# Editing a minibinder against human DNA helicase Q4

The target is the helicase ATP-binding domain of human ATP-dependent DNA helicase Q4. Its site combines a leucine-rich helical surface, a neighbouring strand and a pair of arginines.

Target sequence: VMRILSGISTLLVLPTGAGKSLCYQLPALLYSRRSPCLTLVVSPLLSLMDDQVSGLPPCLKAACIHSGMTRKQRESVLQKIRAAQVHVLMLTPEALVGAGGLPPAAQLPPVAFACIDEAHCLSQWSHNFRPCYLRVCKVLRERMGVHCFLGLTATATRRTASDVAQHLAVAEEP

Starting binder, 64 residues: SDEEARRAIRAAVADPDGIVGIAHLFIFDDTAVLEFLRADGSRLPIRLSAKTFLETFREILEEQ

Predicted complex (target, then binder):
Amino acid sequence: VMRILSGISTLLVLPTGAGKSLCYQLPALLYSRRSPCLTLVVSPLLSLMDDQVSGLPPCLKAACIHSGMTRKQRESVLQKIRAAQVHVLMLTPEALVGAGGLPPAAQLPPVAFACIDEAHCLSQWSHNFRPCYLRVCKVLRERMGVHCFLGLTATATRRTASDVAQHLAVAEEP
Amino acid sequence: SDEEARRAIRAAVADPDGIVGIAHLFIFDDTAVLEFLRADGSRLPIRLSAKTFLETFREILEEQ
């Protein structure tokens, strides 16, 4: 586990309720103060996403894109992103990898880093393996130019954590 | 001490021209390690308890 925005991805394992979201919120704020940029947060929990957006501190403008949104709703969010009115964009894995995903990276503010929430979903050794998560990292790297990932999870056996770290290209040392 | 680390984090955040990024963030067991990247390329390493780390982040974010 190591470095955000130095080109080194990291994985954080913290108990439920410990404040894992704080770990992407402060870096997102620090980078947004320096220049227009976007922090991506990929989360599988569509039912909680609106609450997660509302729960960010007021200093961080947040929005979401998920499969439950109409085309008009999605385009409205994209216009705000293009206008640099969004600091944190939350996405479901399916919305990111599906048809019509995000526009090309050149049409968006630079992405400072991507946070993979519930990162254990990357591992076939976890109870909640989601194959779509494997495509998320590929899309973020290849289409969005993201090279710094922050993985967050409350649950990780040694095997699961190692597998997730490998998918995120994280150094495994504490 | 945790209080010295807390003050260092707050000082770093208060000086946005001096800190250009976070070079290292790591939480293991009850310990957090944080390295700020300074504008001159040097690093500011900070080690503290995970609890104080999260509380400090929360306080800073609430103050914004």

The binder's second helix lies against target L22, L26 and L29. Its first strand meets target T10, L12, L14, P27 and L30, while its first helix and the following loop offer backbone hydrogen bonds to target R33 and R34.

All structures and effects on binding here are computed, not measured. Each design modifies the running best, initially the starting binder, and edits always refer to binder positions.

## Design 1: I19V

Binder I19, in the loop, hydrogen-bonds through its backbone to target R34. What happens with the smaller valine?

Prediction: Modelled binding is about the same, and the starting binder stays. V19 only grazes target L30 and R34. Other contacts come and go, possibly cancelling out.

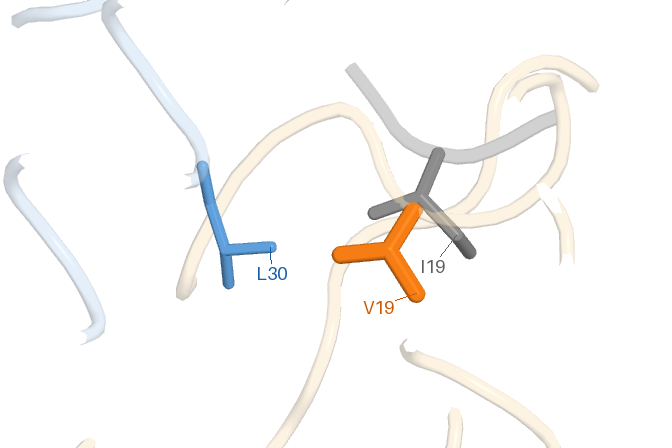
I19V near target L30, with the old side chain gray, the new one orange and target residues blue. Each close-up shows one of several predicted models, with close polar atoms joined by dashes; the description keeps to bonds found in a majority of the models.

## Design 2: H24Q/F26E

On the binder's first strand, H24 has no steady partner and F26 just brushes target L12. How do glutamine and glutamate compare?

Prediction: The pair scores above the start and becomes the running best. Q24 still lacks a partner, and E26 lightly touches target T10 and L12. These contacts do not explain the gain, and neither edit can be credited alone.

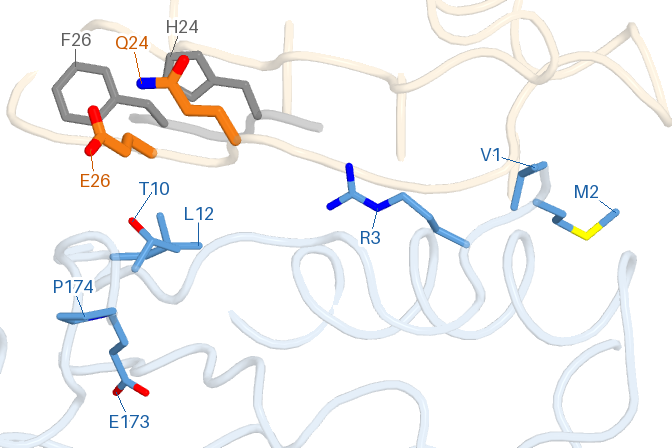
H24Q/F26E with target residues including T10, L12 and E173.

## Design 3: V13Q/I19A

Binder V13, in the first helix, rests on target L30 and makes a backbone hydrogen bond to target R33. Binder I19 now only skims target L30 and R34. What follows from making the first polar and the second small?

Prediction: Predicted binding is weaker, so both edits are dropped. Q13 keeps the hydrogen bond but leaves target L30, which A19 now contacts. Losing valine's hydrophobic packing may be the cost, though the edits are not separated.

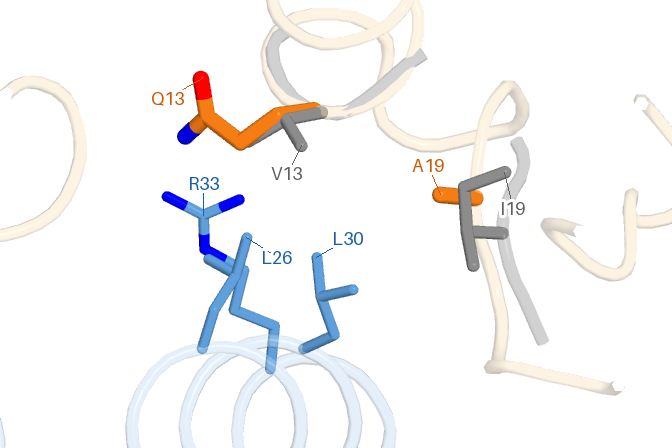
V13Q/I19A beside target L26, L30 and R33.

## Design 4: L25H

Binder L25, on the first strand, lies against target L12, with its backbone hydrogen-bonded to target T10. What does a polar ring do here?

Prediction: Computed affinity hardly moves, and leucine stays. H25 retains the hydrogen bond and meets target C23 instead, apparently an even trade.

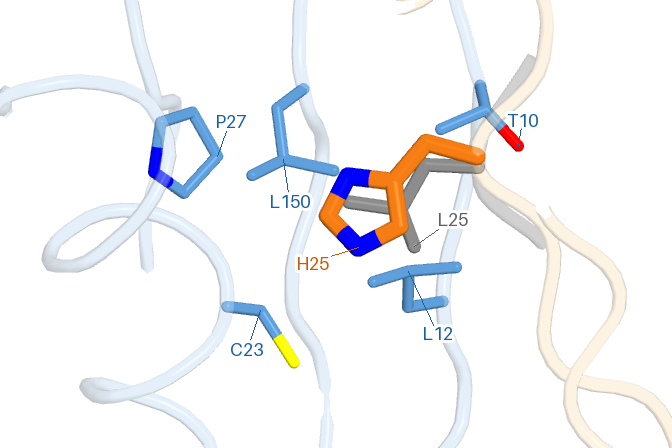
L25H among target T10, L12, C23, P27 and L150.

## Design 5: I19D

Binder I19 makes only glancing contact with target L30 and R34. How does a negative charge fare near that arginine?

Prediction: This design is predicted to bind more weakly and is set aside. D19 forms backbone hydrogen bonds to target R3 and R34, but no salt bridge. An unpaired charge near hydrophobic target L30 may be unfavorable.

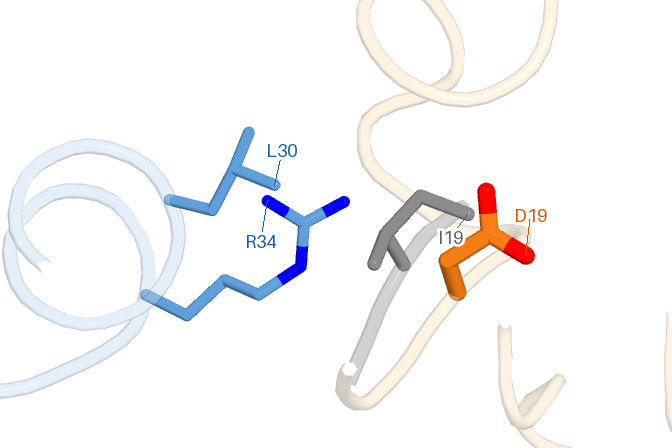
I19D near target L30 and R34.

## Design 6: L25V/L37R

Binder L25 engages target T10 and L12, while binder L37, on the second strand, scarcely reaches target S6. What if they become valine and arginine?

Prediction: The design scores far below the running best and is discarded. It has no reliably modelled placement on the target, so contacts cannot explain the loss or single out either edit.

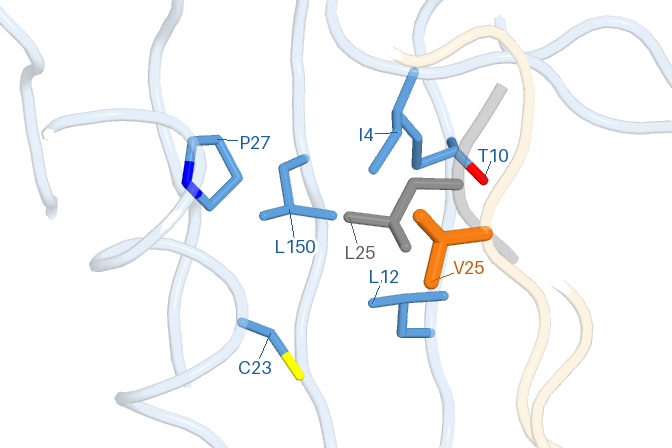
L25V with target residues including T10, L12, C23 and P27.

## Design 7: F36I

Binder F36, on the second strand, lightly touches target L30. What comes of exchanging its ring for a branched chain?

Prediction: Predicted affinity is lower, so phenylalanine remains. I36 has no stable target contact, and binder L61 loses target P57. The ring may help support the binder's shape.

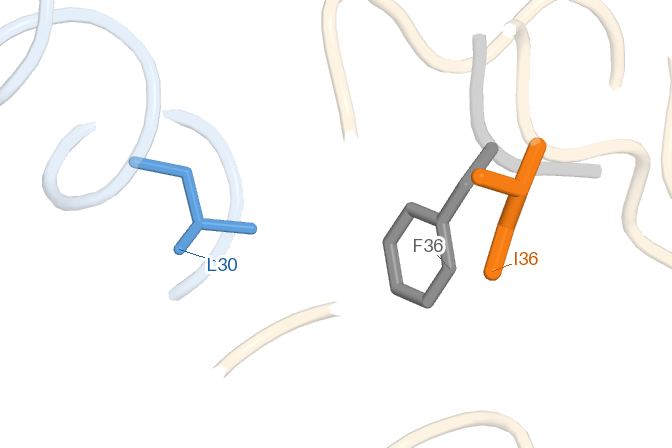
F36I beside target L30.

## Design 8: L25M

Binder L25 still contacts target L12 and hydrogen-bonds to target T10. How does unbranched methionine compare?

Prediction: Predicted binding is stronger, and L25M joins the running best. M25 keeps the backbone bond and nestles against target C23, P27 and L150. Its long, flexible side chain probably fits this nonpolar patch better than leucine or histidine.

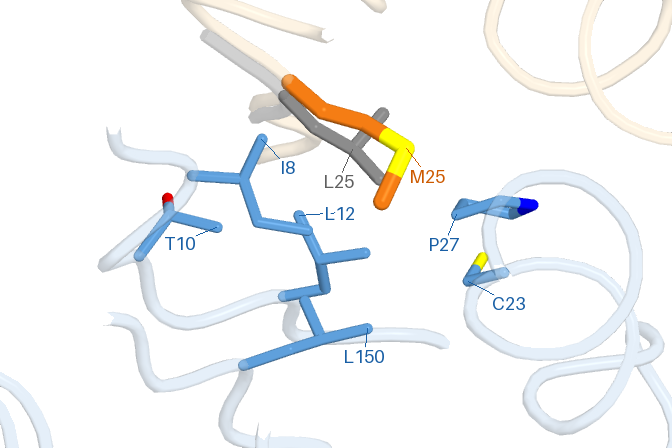
L25M with target residues including T10, C23, P27 and L150.

## Design 9: D17E

Binder D17, in the loop, grazes target R34. What happens when the same charge sits on a longer side chain?

Prediction: The design scores about level with the running best, which keeps D17. E17 gains a backbone hydrogen bond to target R34, perhaps offset by lost packing, including that of binder M25 against target P27.

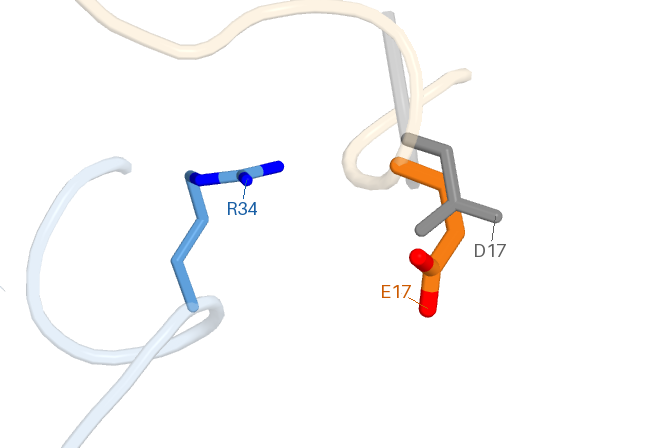
D17E near target R34.

## Design 10: I60F

Binder I60, in the second helix, sits against target L26. What does the larger phenylalanine bring?

Prediction: Expected affinity is much lower, and the edit is rejected. F60 reaches target L26 and L29, but binder M25 loses its hydrogen bond to target T10 and its contact with target P27. The extra bulk may shift the binder and unseat its first strand.

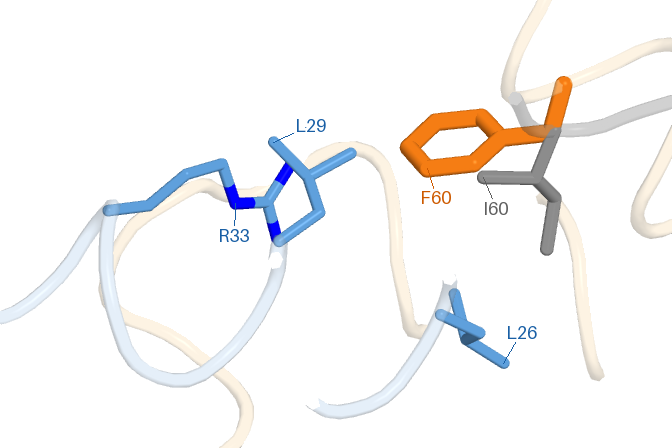
I60F beside target L26, L29 and R33.

## Design 11: L54W

Binder L54, also in the second helix, contacts target L14, A18 and L22. How does tryptophan fare in its place?

Prediction: Binding is predicted to be far weaker, so leucine stays. W54 adds target G19 and C23, but the binder's first strand loses contacts with target T10, P27 and L12. The large ring plausibly acts as a wedge, gaining local contact at the strand's expense.

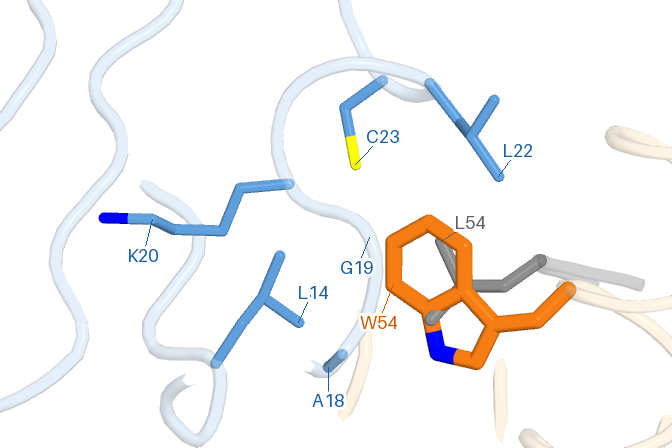
L54W with target residues including L14, A18, G19, L22 and C23.

## Design 12: M25F/T56I

Binder M25 fits against target C23, P27 and L150, whereas binder T56, in the second helix, has no steady partner. What do phenylalanine and isoleucine change?

Prediction: Together they score below the running best and are dropped. F25 keeps the backbone bond to target T10 and contacts target L12 and C23, but loses P27 and L150. A rigid ring may fit less well, although T56I could also contribute.

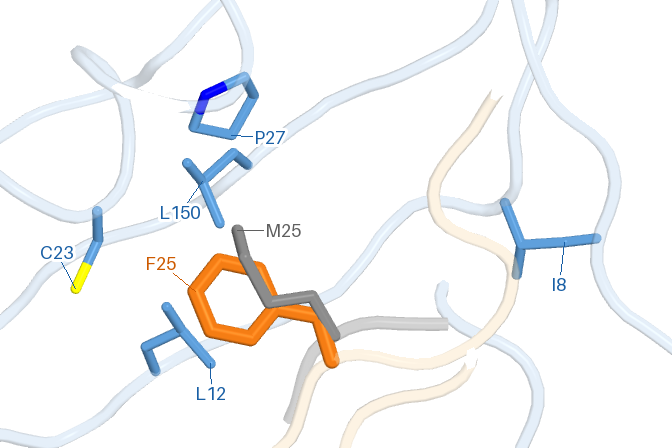
M25F among target I8, L12, C23, P27 and L150.

## Design 13: P16E

Binder P16 makes a backbone hydrogen bond from the loop to target R34. What follows when this rigid residue becomes glutamate?

Prediction: The design is predicted to bind more tightly and becomes the running best. E16 itself has no lasting target contact. However, binder A12 gains a backbone bond to target R34, and binder V13 moves from target L30 to L26 and L29. Removing proline may let the first helix settle differently.

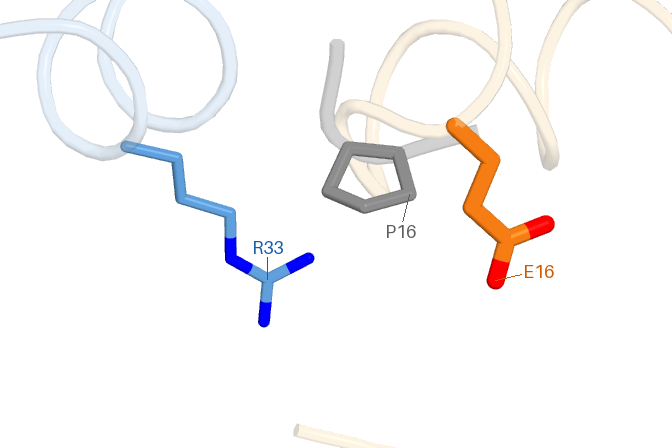
P16E near target R33.

## Design 14: V20G

Binder V20, on the first strand, now only brushes target Y31 and R34. What happens without its side chain?

Prediction: Modelled binding weakens, and valine is retained. G20 makes only faint contacts. Binder E16 gains a salt bridge to target R33, but the contacts just acquired by binder A12 and V13 disappear. Valine favors strand geometry, so glycine may loosen this segment.

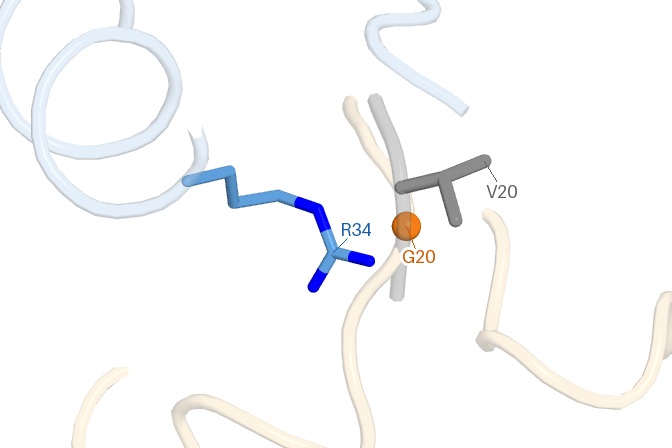
V20G near target R34.

## Design 15: Q24I/R43T

Binder Q24 has no regular partner, and binder R43, on the third strand, just reaches target E173. How do isoleucine and threonine compare?

Prediction: Computed affinity falls, so neither edit is kept. I24 gains packing against target I8, while T43 has no steady contact. Lost attraction to acidic target E173 might matter, but the paired edits leave the cause open.

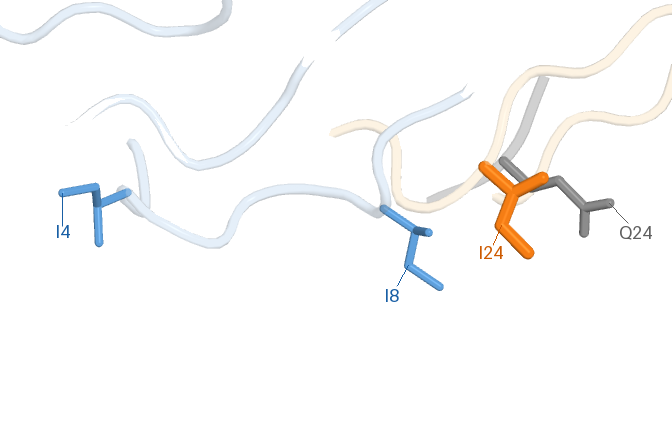
Q24I beside target I4 and I8.

## Design 16: F53M

Binder F53, in the second helix, skims target C23. What does replacing its ring with methionine do?

Prediction: Predicted affinity is higher, and F53M is carried forward. M53 has no persistent target contact, while binder M25 trades target L150 for L12. Repacking within the binder is possible, but the contacts offer no clear explanation.

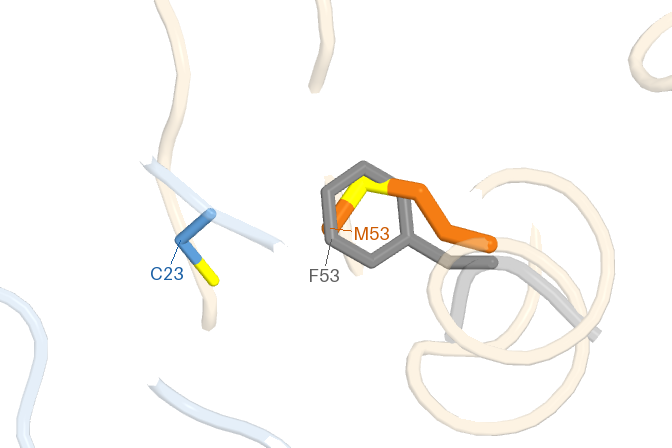
F53M near target C23.

## Design 17: A23G

Binder A23, on the first strand, shares a backbone-to-backbone hydrogen bond with target I8. Does removing its methyl group matter?

Prediction: Predicted binding is essentially unchanged, and alanine stays. G23 makes the same bond, suggesting that the backbone does the work here.

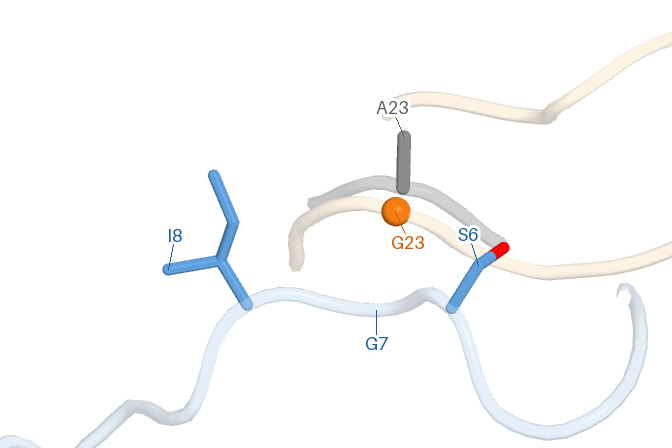
A23G alongside target S6, G7 and I8.

## Design 18: D15Y

Binder D15, in the loop, lies against target R34 and forms a salt bridge with it. What happens with tyrosine?

Prediction: The design scores below the running best, so aspartate remains. Y15 contacts target L30, R33 and R34 and hydrogen-bonds to the L30 backbone. The salt bridge is gone, as are the backbone bonds from binder A12 and I19 to target R34. That polar network probably outweighs the added packing.

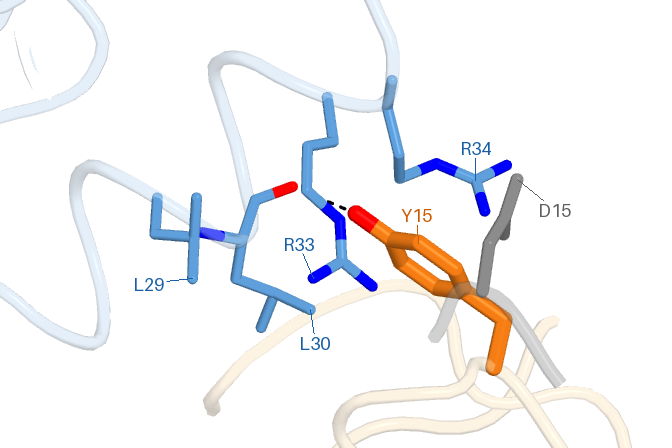
D15Y among target L29, L30, R33 and R34.

## The final design

The overall best is design 16, carrying P16E/H24Q/L25M/F26E/F53M. It scores far above the start, and its interface is confidently predicted.

Final sequence: SDEEARRAIRAAVADEDGIVGIAQMEIFDDTAVLEFLRADGSRLPIRLSAKTMLETFREILEEQ

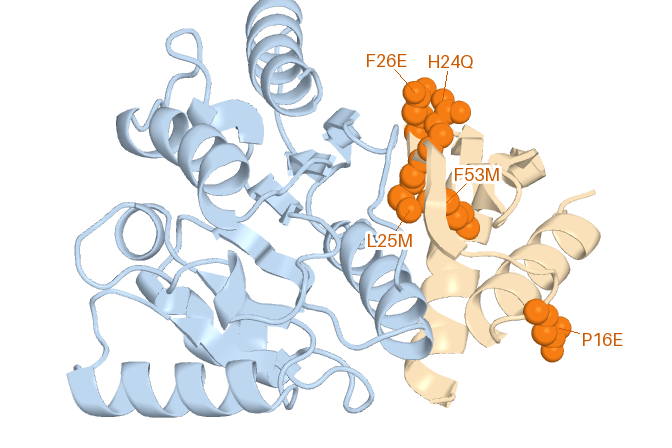
The whole final complex, with the target pale blue, the binder pale orange and side chains that differ from the start as orange spheres.

## What this target wants from a binder

The predictions favor a hydrophobic face of well-matched size. Binder L54, F57, I60 and L61 cover target L22, L26 and L29, helped by binder V13. On the first strand, binder I22, M25 and I27 cover target L12, L14, C23, P27 and L30, while the backbone at binder position 23 pairs with target I8. Flexible methionine is the favored residue among those tried at position 25.

Around target R33 and R34, the predictions favor backbone hydrogen bonds and a salt bridge from binder D15. They also prefer glutamate to proline at binder position 16, methionine to phenylalanine at 53, and the Q24/E26 pair, although these residues make little direct contact.

They argue against large rings at binder positions 54 and 60, aspartate at 19, glycine at 20, isoleucine at 36 and tyrosine at 15. Extra contact at one position is a poor guide to predicted affinity when it displaces the binder's first strand or breaks the network around target R34.